User: The target is a sulfotransferase family protein from Actinomycetes.

Target sequence: MALVDRGSGLVLTAAPGTGSTALREAFLTRPGVVEVPAKGAELRTAREAGVDAKHGTVRELVGCGLLTADHGLRVVTTTRNPFDFYVAEYERTRTRWVLELRDPDSWVHTTPGALDGIVAALTLDFPVWLARAVGDPDGSRRINRGHVEEADVVLRMEHLEDDVRRLLGLDLPVPATNVTERERAYWRLYTVEGRRLVERTHAADLERFGYRF

Starting minibinder: MSYYDDDDDDDDDLEKELEGLLDDDELEELLSAVRELIKEYLEENGSTDSSSFSELKKKVRDLIDEFIERKRR

The predicted pose of the binder on its target:
């Protein structure tokens, strides 16, 4: 869910796959921070509008009436090294999303393209899969998913606590979530052509955020 | 499969349920078996856009349940 901290004048959105849960947990320790959508009717409102309740952008939340267009808040979101992001999505889709098929109520059965995504991730080697993933600019799990484009402040997943302090002026501890389970050898899956594809496609973000292969 | 730093809450409950039931080798065996089942389906049907895809989903679920039951024995 997006988090609204009116005391600090912030709205924090959750870009998919960018460490947003750790940041969310840290911000929820602050007094007066609320989730948007809140539980109950707001969750239904988002769902009926086709808005991802967990990863909705400010634009999407305004479009379904859960935020006003003149909210007056600084928009904050998260981003991730794009080379790392694609490997994480590949591995998640071919493992975790497969296990979701067990639950008949899982989102994988109703989300357009999710089942085809699972099949692709299971049957394609990473370089072939990557070419399809980068070529799908409208995918529901695409990198940044419009969050970075609307944000006033972008926090890097790899430096969350430091970026919160430097860019928001908040001394807020952000616990590393899943860091001890993280494998940092994403480069092993890349071909030279795959690396070049990501570099060409995401050149602006790589420069802006200082990310490298 | 130890790459979990992307914190997507959509699958947290399932992850907790299964982490204690299958070790890494058992999970890889399961995912390899699912992959082969899907490859056979595609060779016979050419795509995932038919009513027979519902049968594939059932077979995948049954295979997952079989691996979990083997662990419980």
């Amino acid at each position: 869910m997006a988090l609204v901290d009116r005391g600090s004048g912030l709205v924090l959105t959750a870009a998919p796959g960018t460490g947003s849960t750790a940041l969310r947990e840290a911000f929820l320790t602050r007094p007066g921070v609320v989730e948007v959508p809140a539980k109950g009717a707001e969750l239904r409102t988002a769902r009926e509008a086709g808005v991802d309740a967990k990863h909705g952008t400010v634009r999407e939340l305004v479009g379904c009436g859960l935020l006003t267009a003149d909210h007056g808040l600084r928009v904050v979101t998260t981003t991730r090294n794009p080379f790392d992001f694609y490997v994480a999505e590949y591995e998640r889709t071919r493992t975790r999303w497969v296990l979701e098929l067990r639950d008949p109520d899982s989102w994988v059965h109703t989300t357009p393209g999710a089942l085809d995504g699972i099949v692709a991730a299971l049957t394609l080697d990473f370089p072939v899969w990557l070419a399809r993933a980068v070529g799908d600019p409208d995918g529901s799990r695409r990198i940044n998913r419009g969050h970075v484009e609307e944000a006033d402040v972008v926090l890097r997943m790899e430096h969350l606590e430091d970026d919160v302090r430097r860019l928001l002026g908040l001394d807020l501890p952000v616990p590393a979530t899943n860091v001890t389970e993280r494998e940092r050898a994403y480069w092993r899956l890349y071909t030279v052509e795959g690396r070049r594809l990501v570099e060409r496609t995401h050149a602006a973000d790589l420069e802006r955020f200082g990310y490298r292969f | 499969m130890s790459y979990y730093d992307d914190d997507d809450d959509d699958d947290d409950d399932l992850e907790k349920e299964l982490e204690g039931l299958l070790d890494d080798d058992e999970l890889e065996e399961l995912l390899s078996a699912v992959r082969e089942l899907i490859k056979e389906y595609l060779e016979e049907n050419g795509s995932t856009d038919s009513s027979s895809f519902s049968e594939l989903k059932k077979k995948v679920r049954d295979l997952i349940d079989e691996f979990i039951e083997r662990k419980r024995r």

Reply: All structures and binding effects here are computed predictions, not experimental findings.

User: Does the binder mutant with Asp11 to Ala and Lys57 to Arg outperform the start?

Reply: No, it is predicted to underperform. Neither design has a reliable pose, so contacts cannot explain why. The start remains the running best.

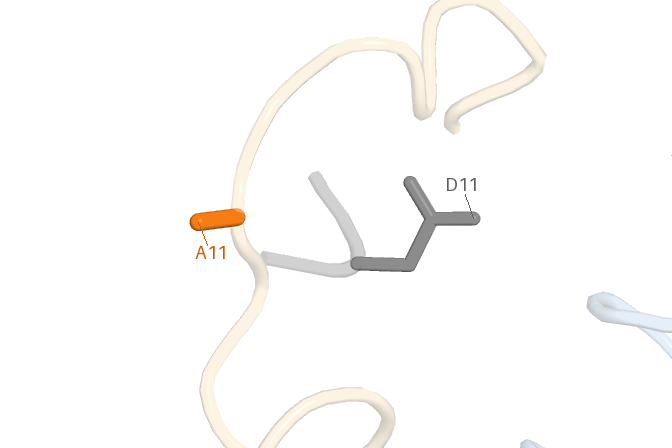
Asp11 to Ala, old side chain gray and new orange, with target residues, otherwise blue, too distant to draw. Throughout, dashed lines are the polar contacts of just the one model drawn; the text follows the consensus of the predictions, so the two can differ.

User: Is binding worse or better with Asp9 to Thr and Leu18 to Phe?

Reply: Neither; predicted binding is about unchanged. These loop and first-helix edits leave the binder's placement uncertain and are dropped.

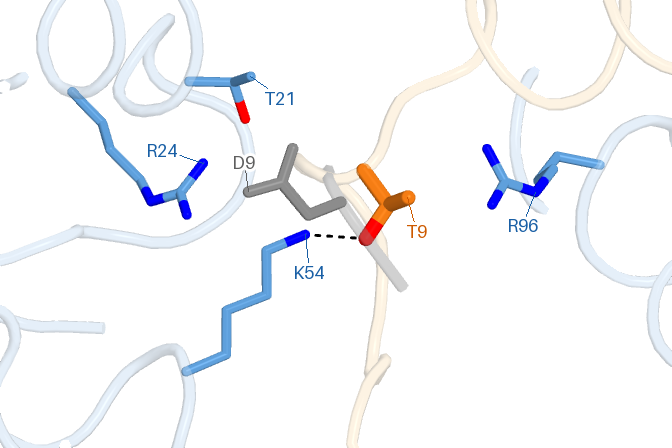
Asp9 to Thr, with target Thr21, Arg24, Lys54 and Arg96.

User: What do Asp8 to Glu and Lys57 to Val do to binding?

Reply: Nothing notable is predicted. Lengthening a loop acid and removing a third-helix charge still gives no dependable pose, so the start stays.

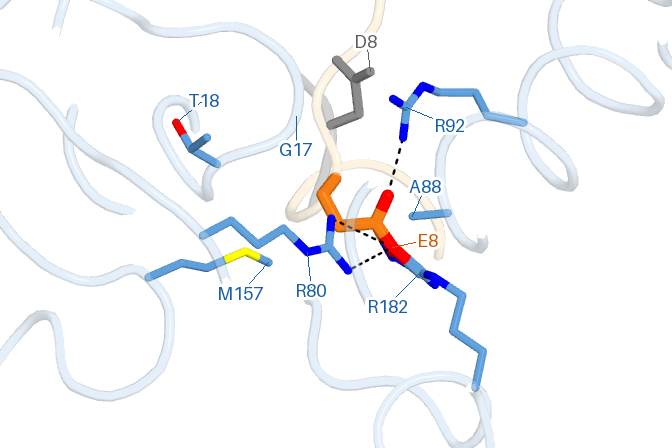
Asp8 to Glu, with target Arg80, Arg92 and Arg182.

User: Do Asp9 to Glu and Ile64 to Met tend to improve or spoil binding?

Reply: They tend to improve predicted binding, making this the running best. A credible pose emerges: loop residue Glu9 hydrogen-bonds to target Ser20 and touches Thr21, while Met64, in the third helix, rests against target Val98, Leu99 and Arg102. Flexible methionine plausibly suits that largely hydrophobic patch, though either edit could be responsible.

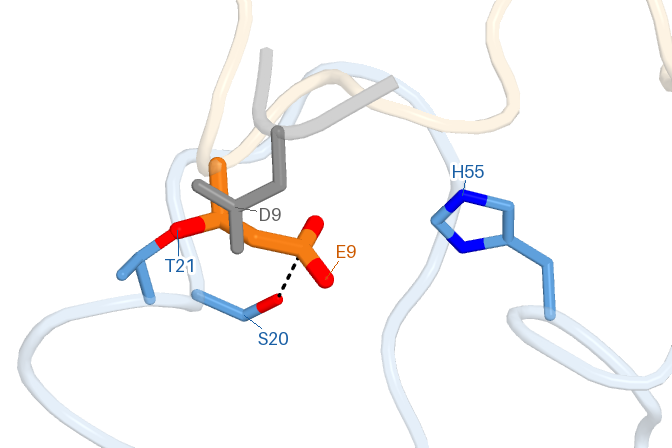
Asp9 to Glu, with target Ser20, Thr21 and His55.

User: Does the mutant with Asp8 to Trp and Leu18 to Gln outperform the running best?

Reply: No, it is predicted to underperform, with no clear pose. Previously, Asp8 only grazed the target and Leu18 lay against target Leu99. A bulky loop residue or a polar group facing that leucine could be the cause.

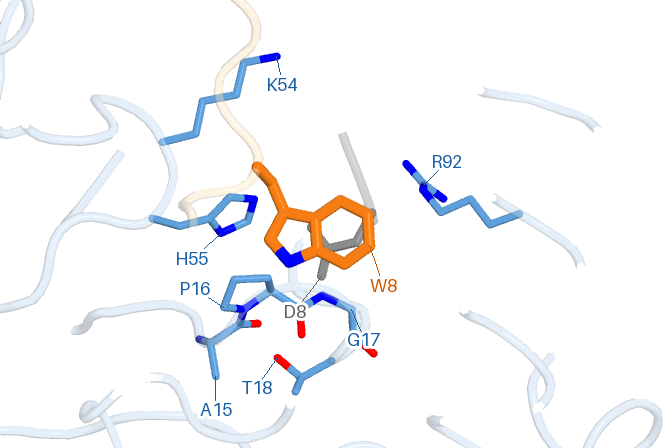
Asp8 to Trp, overlaid on the earlier pose, with target Pro16, His55 and Arg92.

User: Is binding worse or better with Tyr4 to Glu and Asp5 to Lys?

Reply: Neither, in the prediction, so both are dropped. As the pose shifts, position 4 trades packing against target Trp107 for a backbone hydrogen bond with target Lys54. Lys5 removes an acid near target Glu89 but makes little contact itself.

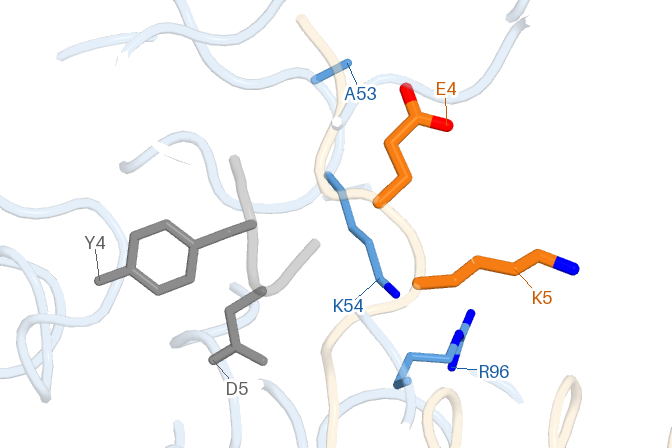
Tyr4 to Glu and Asp5 to Lys, with target Lys54 and Arg96.

User: What do Glu9 to Arg and Leu18 to His do to binding?

Reply: They weaken predicted binding, and the pose becomes unreliable. One reverses the charge beside target Ser20, and the other puts a polar ring where leucine met target Leu99. Their effects cannot be separated here.

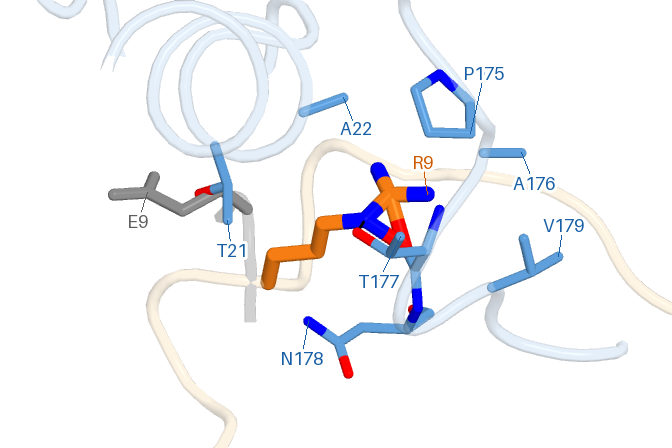
Glu9 to Arg, with target Thr21, Ala22 and Asn178.

User: Do Leu14 to Phe and Leu18 to His improve or spoil binding?

Reply: They seem to do neither in the prediction, and are not kept. Both first-helix residues still touch target Leu99 in a shifted pose, though position 14 loses target Arg96 and Glu100. His18 is tolerable here, hinting that Arg9 hurt the previous mutant, unless Phe14 compensates.

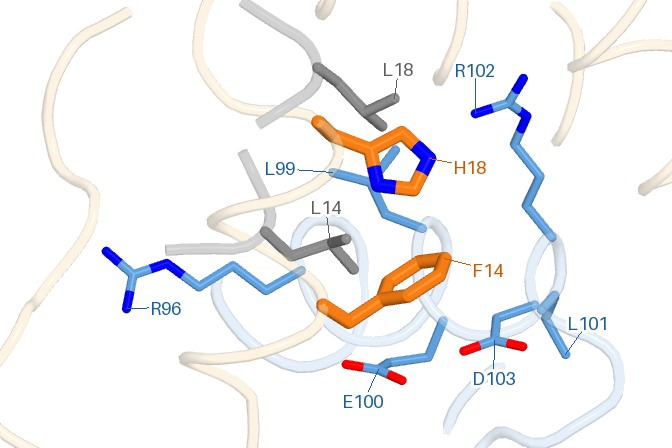
Leu14 to Phe and Leu18 to His, with target Arg96, Leu99 and Glu100.

User: Does the mutant with Tyr4 to Phe and Asp7 to Asn outperform the running best?

Reply: No, they are predicted to perform alike. Phe4 keeps the aromatic contact with target Trp107. Neutral Asn7 gives up a salt bridge to target Lys54 and leans on Trp97 instead, perhaps an even trade.

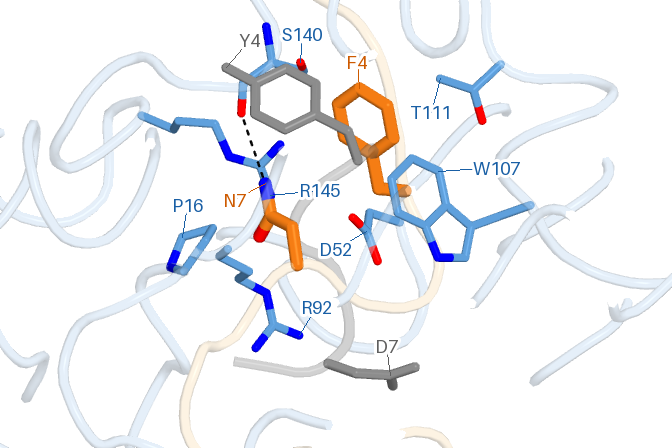
Tyr4 to Phe and Asp7 to Asn, with target Arg92 and Trp107.

User: Is binding worse or better with Leu14 to Glu and Ile38 to Val?

Reply: Better, as modelled, and both join the running best. The binder shifts: second-helix Val38 keeps target Val119 and adds Leu122, while binder Lys39 reaches target Thr123. Position 14 leaves target Arg96, Leu99 and Glu100 for Asp103, a seemingly unfavorable pairing of acids. The wider second-helix packing may explain the gain, but neither edit is tested alone.

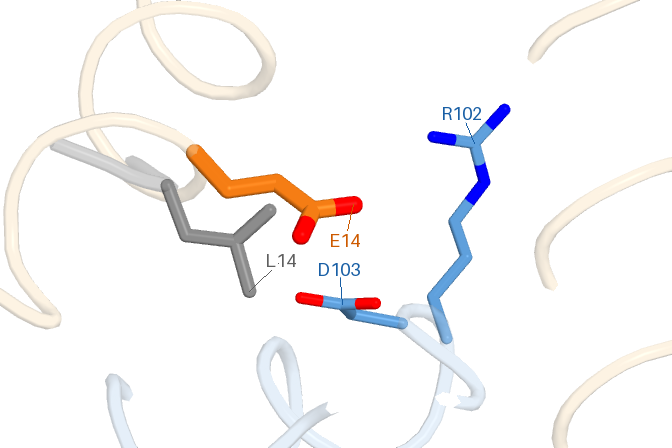
Leu14 to Glu, with target Arg102 and Asp103.

User: What do Tyr3 to Phe and Asp6 to Glu do to binding?

Reply: Predicted binding holds steady, and neither is kept. These loop positions had no lasting contacts. Phe3 now meets target Gly50, Asp52 and Thr111, and Glu6 brushes target Lys54 and Trp107, to no evident benefit.

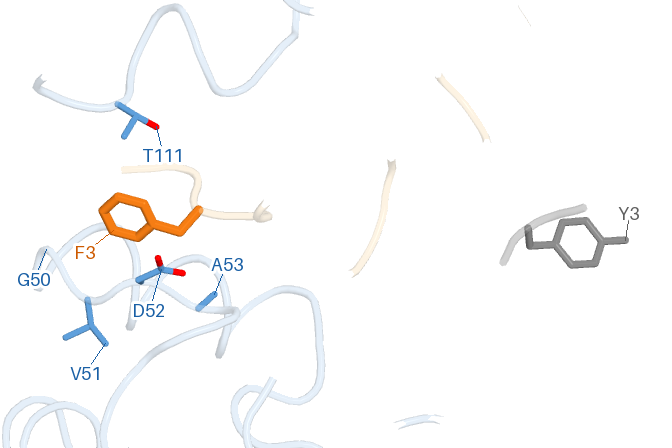
Tyr3 to Phe, with target Gly50, Asp52 and Thr111.

User: Do Glu9 to Ile and Leu18 to Ala tend to improve or spoil binding?

Reply: They spoil predicted binding severely, leaving no trustworthy pose. Glu9 has no stable contact in the running best, whereas Leu18 covers target Leu99. Alanine may be too short for that job, although a hydrophobic residue in the acidic loop could also cost something.

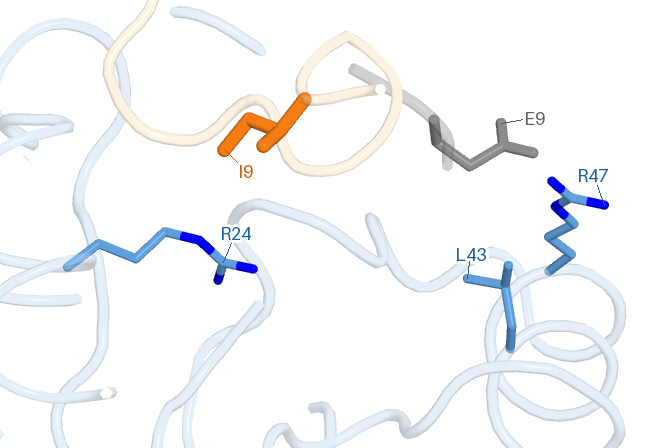
Glu9 to Ile, overlaid on the earlier pose, with target Arg24, Leu43 and Arg47.

User: Does the mutant with Glu14 to Gly and Ile68 to Tyr outperform the running best?

Reply: No, it is expected to underperform. Gly14 loses touch with target Asp103, while third-helix Tyr68 meets target Arg102 as isoleucine did. The pose shifts, separating binder Val38 from target Val119 and binder Thr48 from target Asp116. Glycine may loosen the first helix, or tyrosine's bulk may displace the binder.

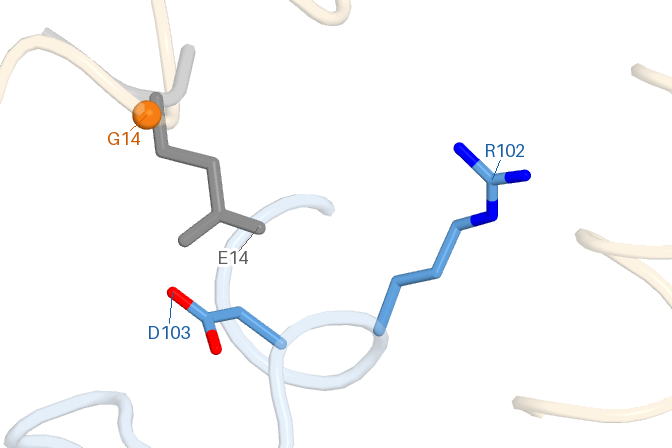
Glu14 to Gly, with target Arg102 and Asp103.

User: Is binding worse or better with Asp11 to Leu and Glu15 to Ala?

Reply: Far better, by prediction, and this becomes the running best. Asp11 and Glu15 formed salt bridges with target Lys54 and Arg96 respectively, but Glu15 also sat near the like charge of target Glu100. Now loop residue Leu11 nestles against target Arg96, Trp97 and Glu100, and first-helix Ala15 against target Leu99 and Glu100.

In the shifted pose, binder Asp7 gains a salt bridge to target Arg92, and binder Tyr4 reaches target Met157. Nonpolar packing and reduced repulsion probably outweigh the lost bridges, with credit going to the pair.

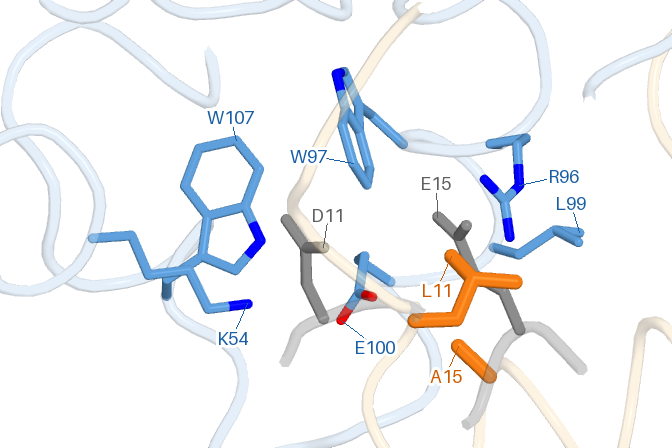
Asp11 to Leu and Glu15 to Ala, with target Arg96, Trp97, Leu99 and Glu100.

User: What do Glu9 to Thr and Glu14 to Lys do to binding?

Reply: They weaken modelled binding. Glu9 lay against target Lys54 and Trp97, whereas the shorter Thr9 scarcely reaches that lysine. Lys14 still touches target Asp103 but loses target Arg102, and binder Tyr4 loses target Leu160 and Val174. Any attraction from the charge reversal apparently fails to compensate.

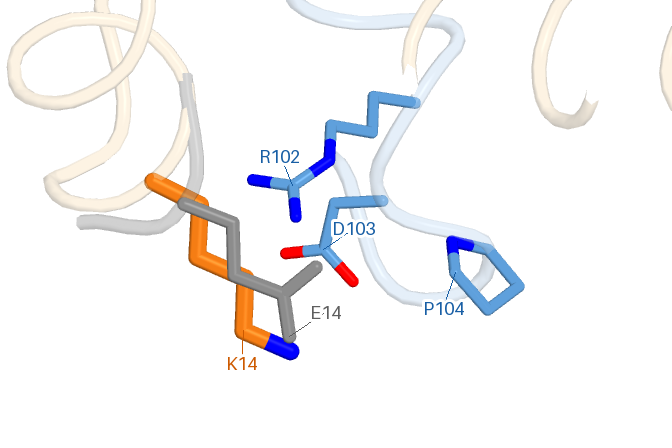
Glu14 to Lys, with target Arg102, Asp103 and Pro104.

User: On this running best, do Tyr3 to Phe and Asp6 to Glu improve or spoil binding?

Reply: Again they seem to do neither in the prediction. Position 3 goes from skimming target Arg184 to lying against Thr95 and Arg96. Glu6 swaps a backbone hydrogen bond with target Arg92 for a salt bridge to Arg80. However, binder Tyr4 loses target Val174 and binder Asp7 loses target Trp97, possibly cancelling the gains.

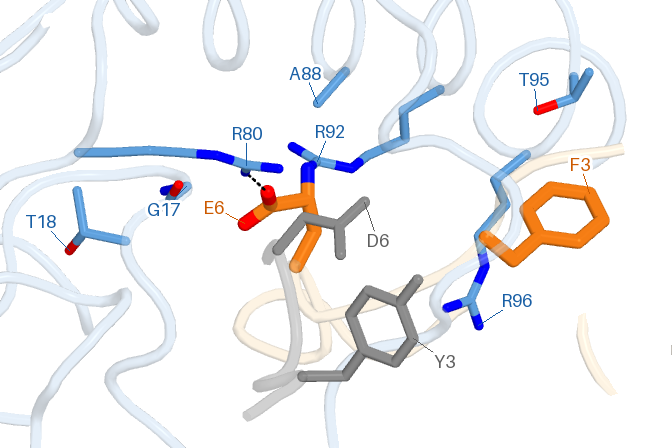
Tyr3 to Phe and Asp6 to Glu, with target Arg80, Arg92, Thr95 and Arg96.

User: Which design is best overall?

Reply: The one combining Asp9 to Glu, Asp11 to Leu, Leu14 to Glu, Glu15 to Ala, Ile38 to Val and Ile64 to Met. It is predicted to bind far better than the start, with a confidently modelled interface.

Its sequence: MSYYDDDDEDLDDEAKELEGLLDDDELEELLSAVRELVKEYLEENGSTDSSSFSELKKKVRDLMDEFIERKRR

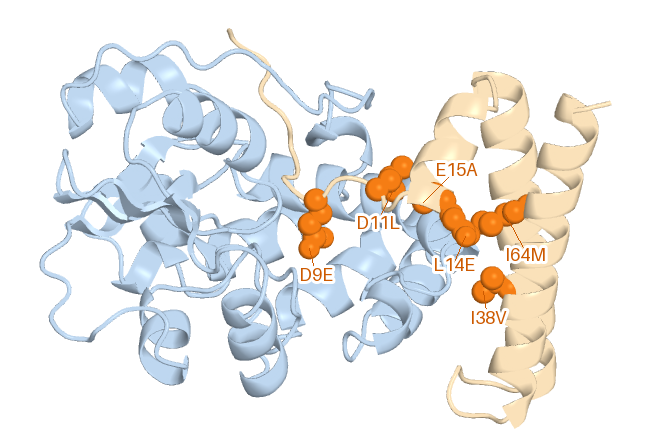
The whole complex, target pale blue and binder pale orange, with side chains changed from the start as orange spheres.

User: What does this target want from a binder?

Reply: The predictions favor nonpolar side chains around target Trp97, Val98 and Leu99: binder Leu11, a small Ala15, Leu18 and Met64, supported by Leu27, Leu31 and Val34. Binder Val38, Leu42 and Phe53 cover a second patch around target Val119.

Acids suit the surrounding arginines: binder Asp7 pairs with target Arg92 and Arg141, binder Glu19 with target Arg96, and binder Glu17 and Asp65 with target Arg102. The favored binder also has glutamates at 9 and 14, and an aromatic Tyr4 against target Met157, Leu160 and Val174.

The predictions argue against alanine or glutamine at binder position 18, glycine or lysine at 14, and replacing Glu9, although each warning rests on paired edits. They also caution against chasing salt bridges: at binder positions 11 and 15, leucine and alanine together fare far better than two bridging acids.